The starting design is a helical minibinder of 68 residues, modelled against pyridoxine/pyridoxamine 5'-phosphate oxidase. Its second helix lies along a target helix, its third covers a partly hydrophobic patch bordered by positive charges, and its fourth rests on a strand. All structures and binding effects here are computed, and none has been checked by experiment.

Target sequence: MDVADLRREYTRGGLHRADLPAEPLALFEKWLAQACEAKLTDPTAMVVGTVDADGQPWQRTVLLKHYDAEGMVFYTNMGSRKAHQLEGNPRISLLFPWHTLDRQVHVTGRVEKMSTFEVMKYFHSRPKDSQIAAWVSQQSTRISARGVLEAKFLELKQKFANGEVPLPSFWGGFRVRIDTVEFWQGGEHRLHDRFYYTREGEGWHIERLAP

Starting binder sequence: RELTEREIRFARRFARTIAYYSGLSDEEFEELFESALQLILMGISPEFFIDILEFLDLFDDFLYDFER

This is the structural model for those sequences.
């Protein structure tokens, strides 16, 4: 079944309150699996909204790396603009723009900086070559002068051949503690289904929003 | 082994993104592209390249690089 067939199926079927799980991440997991099934390019890609010290919003695309009951996780260079902004203002928005399926997921929440132990555990869980990429990227601000990626990779692979790749000090992660989730499903005749989860204590309040 | 068309397009897209951001000459672009291809031939996964793009804050540019 190709993506056009899946898009038609989802828009015809809609999204109904009776079928919604109590937890928003259960629905998110289902929709993410369906985005993967439809072979959407980079289905974990999300637009991350942050706010600087002056109240100015900023955006960029980041890959979601993990999620569970504790929230949604991404990793980044802690010297980046997004990281500095989140350290100064933990409020965050996430947008999953699955528009080829006429879908969107909007998340709001607050970040917590992940501990060094959590970041190290994740870093060392990745293939060693991916661990080396973090160190290659530190040197890539000089790409114009050096232009040869495989030579840098091989140099670093040799440097770390006899041990674990050290966690770069600039590598860190954020956990988004989720406050709200909105699911948007395009429908026939532009009659969209929008359901909004708001955290209430240990559970969730669900309401239908106007199109 | 031979590179697939998908692998070649991925490597070109990666190299174009870096080249545009860094102002690389055509020769430097070609060197970067060839380096990416060699890493793919060595079995380096796409995650390696995506991690680099994320650290450079270029993932947006990579997503919207035009393949025609």
């Amino acid at each position: 079944m190709d993506v056009a067939d899946l898009r038609r199926e989802y828009t015809r079927g809609g999204l109904h309150r009776a079928d919604l799980p109590a937890e928003p991440l259960a629905l998110f997991e289902k929709w993410l699996a369906q985005a993967c099934e439809a072979k959407l390019t980079d289905p974990t890609a999300m637009v991350v909204g942050t706010v600087d010290a002056d109240g100015q919003p900023w955006q960029r695309t980041v890959l979601l790396k993990h999620y569970d009951a504790e929230g949604m996780v991404f990793y980044t260079n802690m010297g980046s603009r997004k990281a500095h902004q989140l350290e100064g203002n933990p409020r965050i928005s996430l947008l999953f723009p699955w528009h080829t399926l006429d879908r969107q997921v909007h998340v709001t929440g607050r970040v917590e900086k992940m501990s060094t132990f959590e970041v190290m555990k994740y870093f060392h869980s990745r293939p060693k070559d991916s661990q080396i990429a973090a160190w290659v990227s530190q040197q890539s601000t000089r790409i114009s002068a050096r232009g040869v990626l495989e030579a840098k990779f091989l140099e670093l692979k040799q440097k770390f051949a006899n041990g674990e790749v050290p966690l770069p000090s600039f590598w860190g992660g954020f956990r988004v503690r989720i406050d709200t989730v909105e699911f948007w499903q395009g429908g026939e005749h532009r009659l969209h289904d929008r359901f909004y989860y708001t955290r209430e204590g240990e559970g969730w309040h669900i309401e239908r929003l106007a199109p | 082994r031979e590179l697939t068309e998908r692998e070649i397009r991925f490597a070109r897209r990666f190299a174009r993104t870096i080249a545009y951001y860094s102002g690389l000459s055509d020769e430097e672009f070609e060197e970067l592209f060839e380096s990416a291809l060699q890493l793919i031939l060595m079995g380096i996964s796409p995650e390696f390249f995506i991690d680099i793009l994320e650290f450079l804050d270029l993932f947006d540019d990579f997503l919207y690089d035009f393949e025609r």

Each variant is made from the best design so far, the incumbent, and compared with it.

What happens on changing the binder's isoleucine 44 to glycine? The variant is predicted to bind more weakly. Ile44 reaches from a loop to the target's Asp129 and Phe153, and with glycine the binder cannot be placed reliably. Lost packing or a looser loop could be responsible.

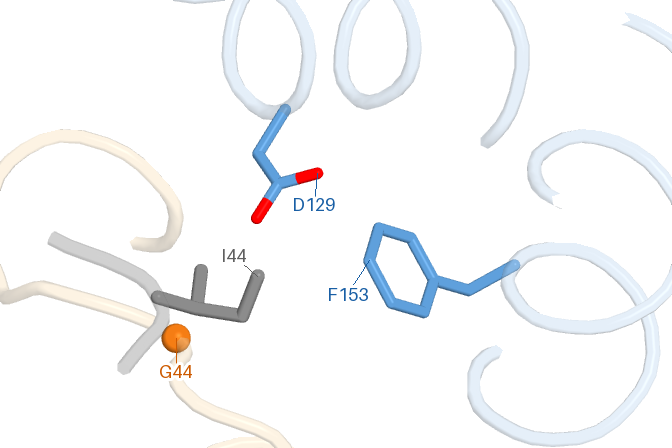
Isoleucine 44 to glycine, with the old side chain in gray, the new residue in orange, and target Asp129 and Phe153 in blue. Dashes in these pictures mark polar contacts in a single prediction; a bond that most other predictions lack is treated as absent in the text.

How does phenylalanine 59 to leucine fare in the fourth helix? It ranks about the same. Leucine still meets the target's Thr61 and Leu63, suggesting that a smaller hydrophobic group can do this job, although some contacts elsewhere drop away.

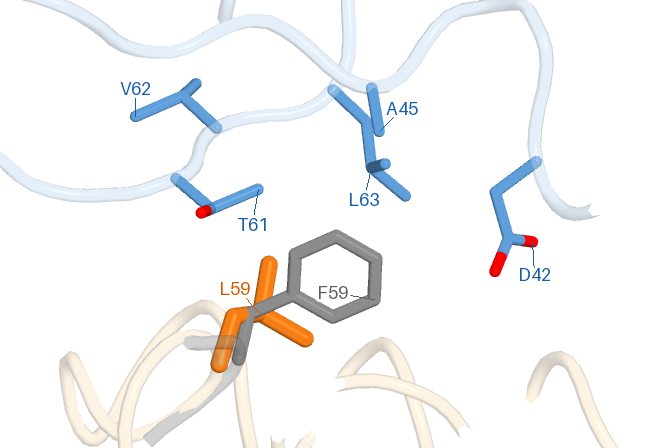
Phenylalanine 59 to leucine, beside target Thr61, Val62 and Leu63.

What does glutamate 54 to phenylalanine do in the third helix? Computed binding goes down. Glu54 forms a salt bridge with target Lys65 and a hydrogen bond to the backbone of target Leu63. A phenyl ring can supply neither, and the variant has no dependable modelled position.

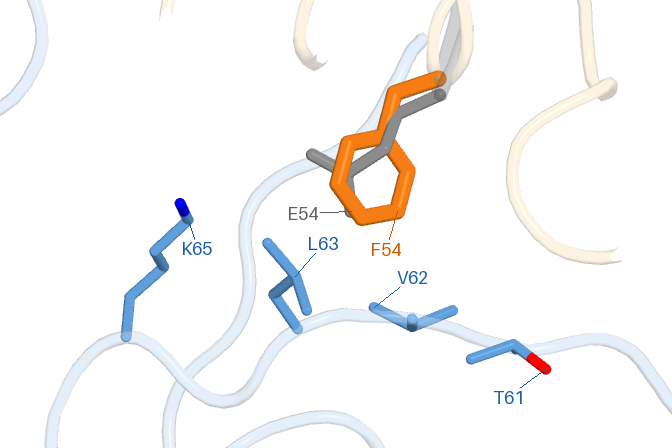
Glutamate 54 to phenylalanine, near target Leu63 and Lys65.

And aspartate 60 to glycine, in the fourth helix? Predicted binding is essentially unchanged. Aspartate lies against the target's Arg60 and Thr61 and hydrogen-bonds to the latter, whereas glycine only grazes Thr61. Contacts also shift along the binder's second helix, which may offset the loss.

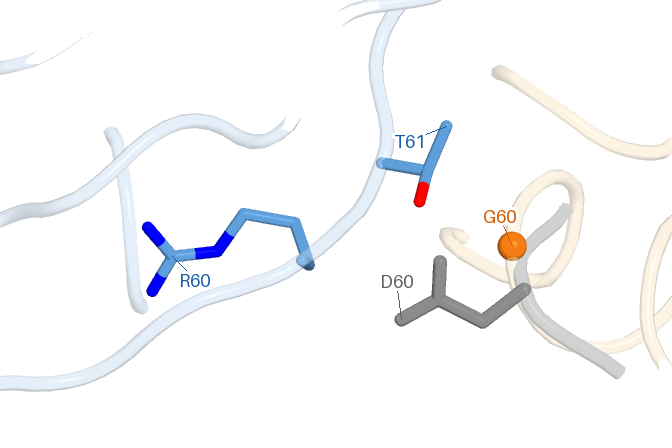
Aspartate 60 to glycine, with target Arg60 and Thr61.

What comes of changing glutamate 54 to glycine? The variant ranks lower, and its placement is uncertain. Since both a large ring and the smallest residue do poorly here, the likely cause is the missing carboxylate and its links to target Lys65 and Leu63.

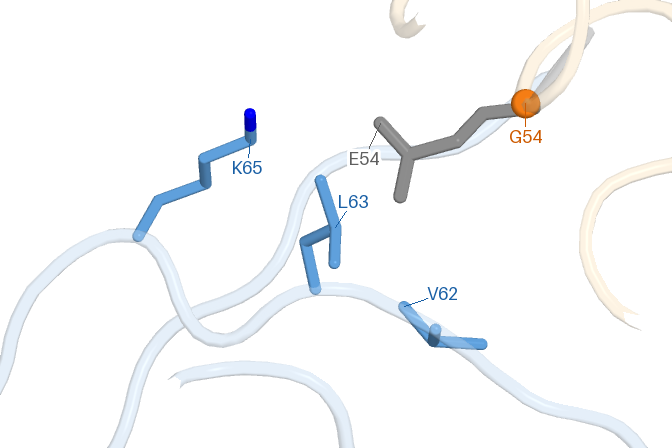
Glutamate 54 to glycine, beside target Val62, Leu63 and Lys65.

How does the binder respond to aspartate 57 to glutamine? The modelled interface deteriorates. Asp57, in the loop before the fourth helix, pairs with the target's Lys82. Neutral glutamine cannot form that salt bridge, which may be why no convincing bound arrangement emerges.

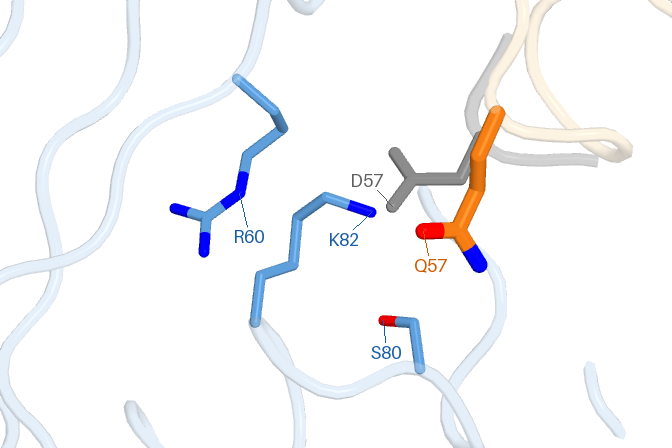
Aspartate 57 to glutamine, near target Arg60, Ser80 and Lys82.

What about phenylalanine 48 to leucine? This variant is predicted to bind more weakly. The ring projects from the third helix onto target Ala133, Val136 and Phe153, while the leucine version finds no clear seat. Leucine is probably too small to span that patch.

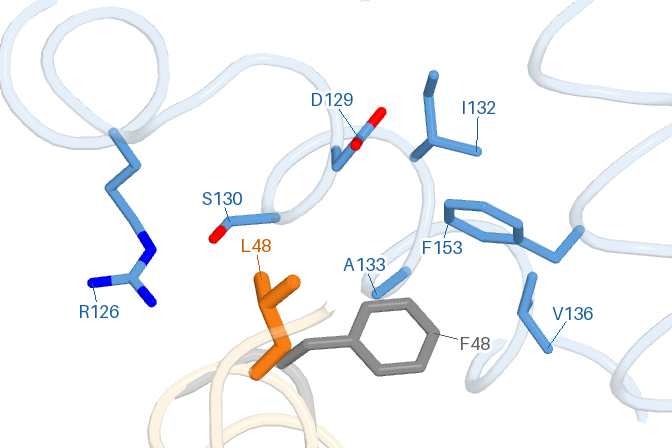
Phenylalanine 48 to leucine, among target residues including Ala133, Val136 and Phe153.

Where does the loop substitution leucine 24 to glutamate land? It ranks about level with the starting design, which is still the incumbent. Leucine only brushes target Ile143 and Ser144. Glutamate settles against Ser144, but this apparently peripheral contact brings no net benefit.

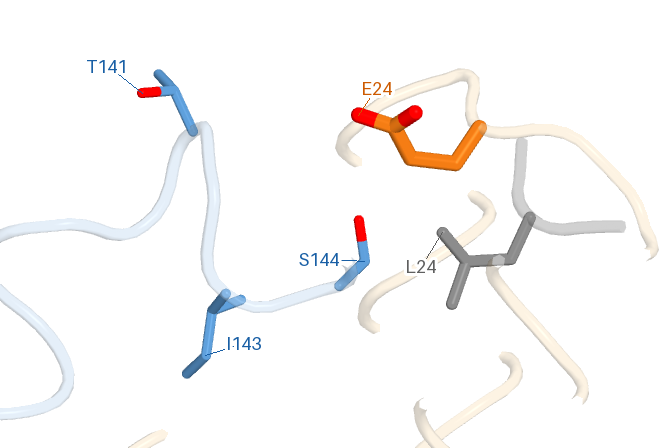
Leucine 24 to glutamate, with target Thr141, Ile143 and Ser144.

What follows from phenylalanine 55 to tyrosine, in the third helix? Computed binding goes up sharply, and the variant becomes the incumbent. Phenylalanine sits among target Ala134, Ser137, Phe170 and Trp171. Tyrosine keeps most of that packing, trades Ser137 for Ala133 and hydrogen-bonds to the backbone of target Ser130, while its own backbone bonds to target Asn77. Nearby, binder Asp51 also gains a hydrogen bond to Ser130. The added hydroxyl plausibly gives the ring a polar anchor without sacrificing its hydrophobic fit.

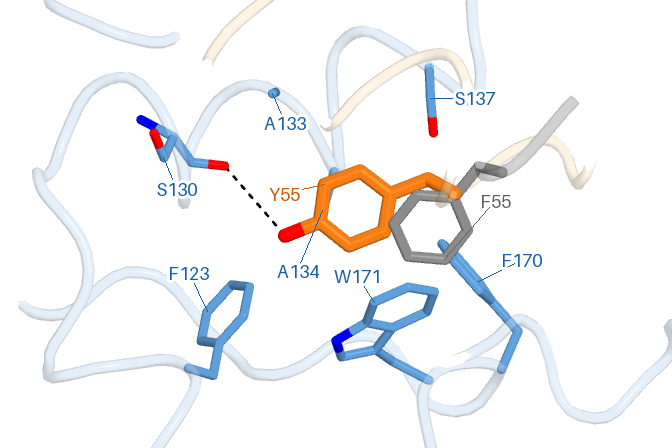
Phenylalanine 55 to tyrosine, among target residues including Ser130, Ala134, Phe170 and Trp171.

With Tyr55 in place, how does leucine 39 to isoleucine compare? The ranking hardly moves, so leucine stays. From the second helix, both isomers touch target Leu149 and Glu150. Isoleucine no longer reaches Phe153, a loss that seems tolerable.

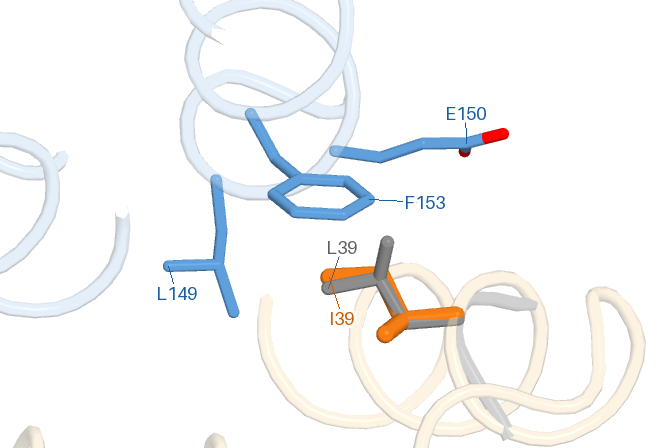
Leucine 39 to isoleucine, facing target Leu149, Glu150 and Phe153.

What is the effect of changing the binder's leucine 63 to tyrosine? The variant is predicted to bind more tightly and takes over as incumbent. At this fourth-helix position, leucine touches only target Thr61, whereas tyrosine also reaches Asp42 and Ala45. The longer, flatter side chain appears to cover surface that leucine leaves unused.

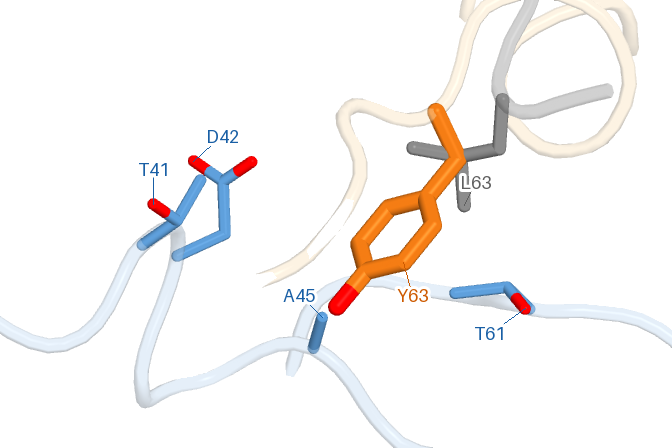
Leucine 63 to tyrosine, near target Asp42, Ala45 and Thr61.

And tyrosine 63 to proline? It ranks lower, so Tyr63 is kept. The packing against target Asp42, Ala45 and Thr61 disappears, and proline makes no lasting contact of its own. Lacking a backbone amide hydrogen, it may also disturb the helix.

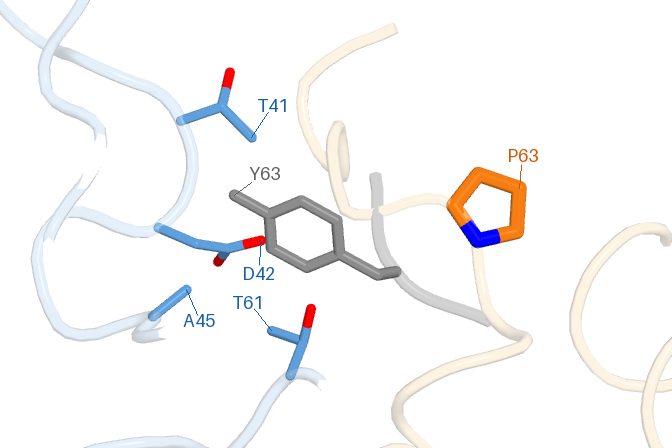
Tyrosine 63 to proline, with target Asp42, Ala45 and Thr61.

How does leucine 56 to histidine play out at the end of the third helix? Computed binding falls steeply, and leucine is retained. Both residues lie against target Ser137, and histidine even adds a hydrogen bond to its backbone, so the contacts do not explain the drop. One possibility is that partly burying a polar ring costs more than the bond repays.

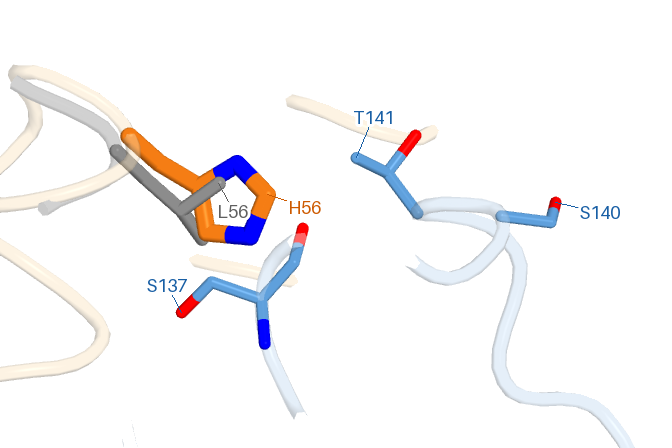
Leucine 56 to histidine, beside target Ser137, Ser140 and Thr141.

What does aspartate 60 to serine do? The modelled interface improves, making this the new incumbent. Serine gives up a hydrogen bond to the side chain of target Thr61 but keeps the one to its backbone, along with the packing against Arg60 and Thr61. Binder Tyr64 now meets Thr61 too. A smaller residue may let the helix settle while preserving contacts that glycine loses, although glycine was tried in an earlier design.

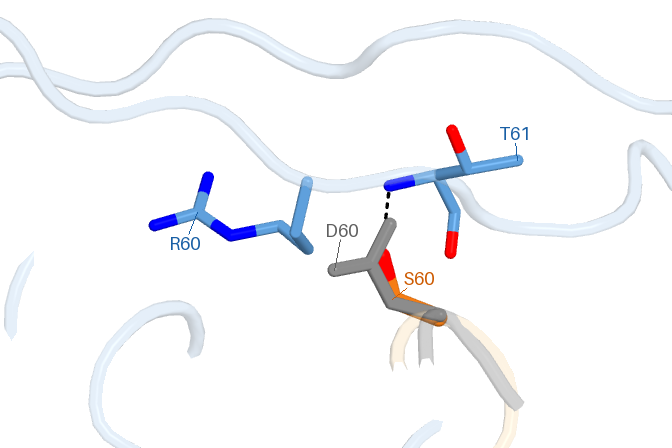
Aspartate 60 to serine, next to target Arg60 and Thr61.

How does phenylalanine 59 to tyrosine turn out? Predicted binding holds about steady, and the incumbent keeps Phe59. Tyrosine preserves the packing against target Thr61 and Leu63 and adds a hydrogen bond to Asp42, while binder Glu28 gains a salt bridge to target Arg142. These links may merely replace interactions with water.

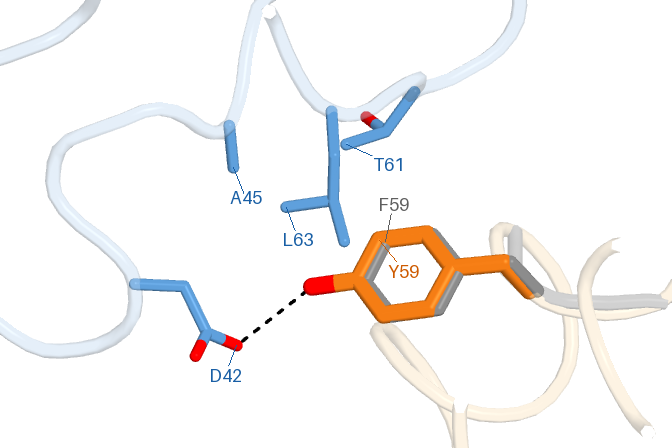
Phenylalanine 59 to tyrosine, with target Asp42, Ala45, Thr61 and Leu63.

The best design overall carries phenylalanine 55 to tyrosine, leucine 63 to tyrosine and aspartate 60 to serine. It ranks far higher than the start, and its interface is predicted with confidence.

Final binder sequence: RELTEREIRFARRFARTIAYYSGLSDEEFEELFESALQLILMGISPEFFIDILEYLDLFSDFYYDFER

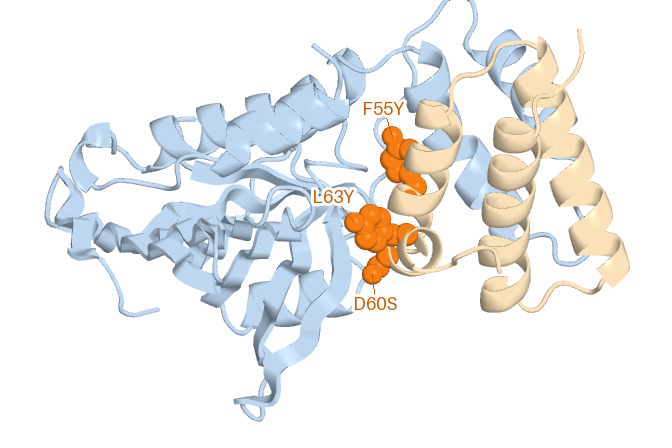
The whole final complex, with the target in pale blue, the binder in pale orange and the side chains that differ from the start as orange spheres.

Against this target, the predictions favor a binder anchored by its third helix. That means a large hydrophobic ring at position 48, leucine at 56 and, above all, tyrosine at 55, which both lies against target Phe170 and Trp171 and bonds to the backbone of Ser130. Acidic residues at binder positions 54 and 57 suit the target's Lys65 and Lys82, while binder Ile44 supplies packing against target Phe153. Along the target strand bearing Thr61, the preferred binder residues are a small, polar serine at 60 and tyrosine at 63. Position 59 accepts leucine, phenylalanine or tyrosine, and positions 24 and 39 tolerate the substitutions tried.

The same predictions argue against removing the negative charge at 54 or 57, shrinking 44 or 48, and placing histidine at 56 or proline at 63. An extra hydrogen bond is not enough by itself: here one accompanies a large computed gain at 55, little change at 59 and a large loss at 56.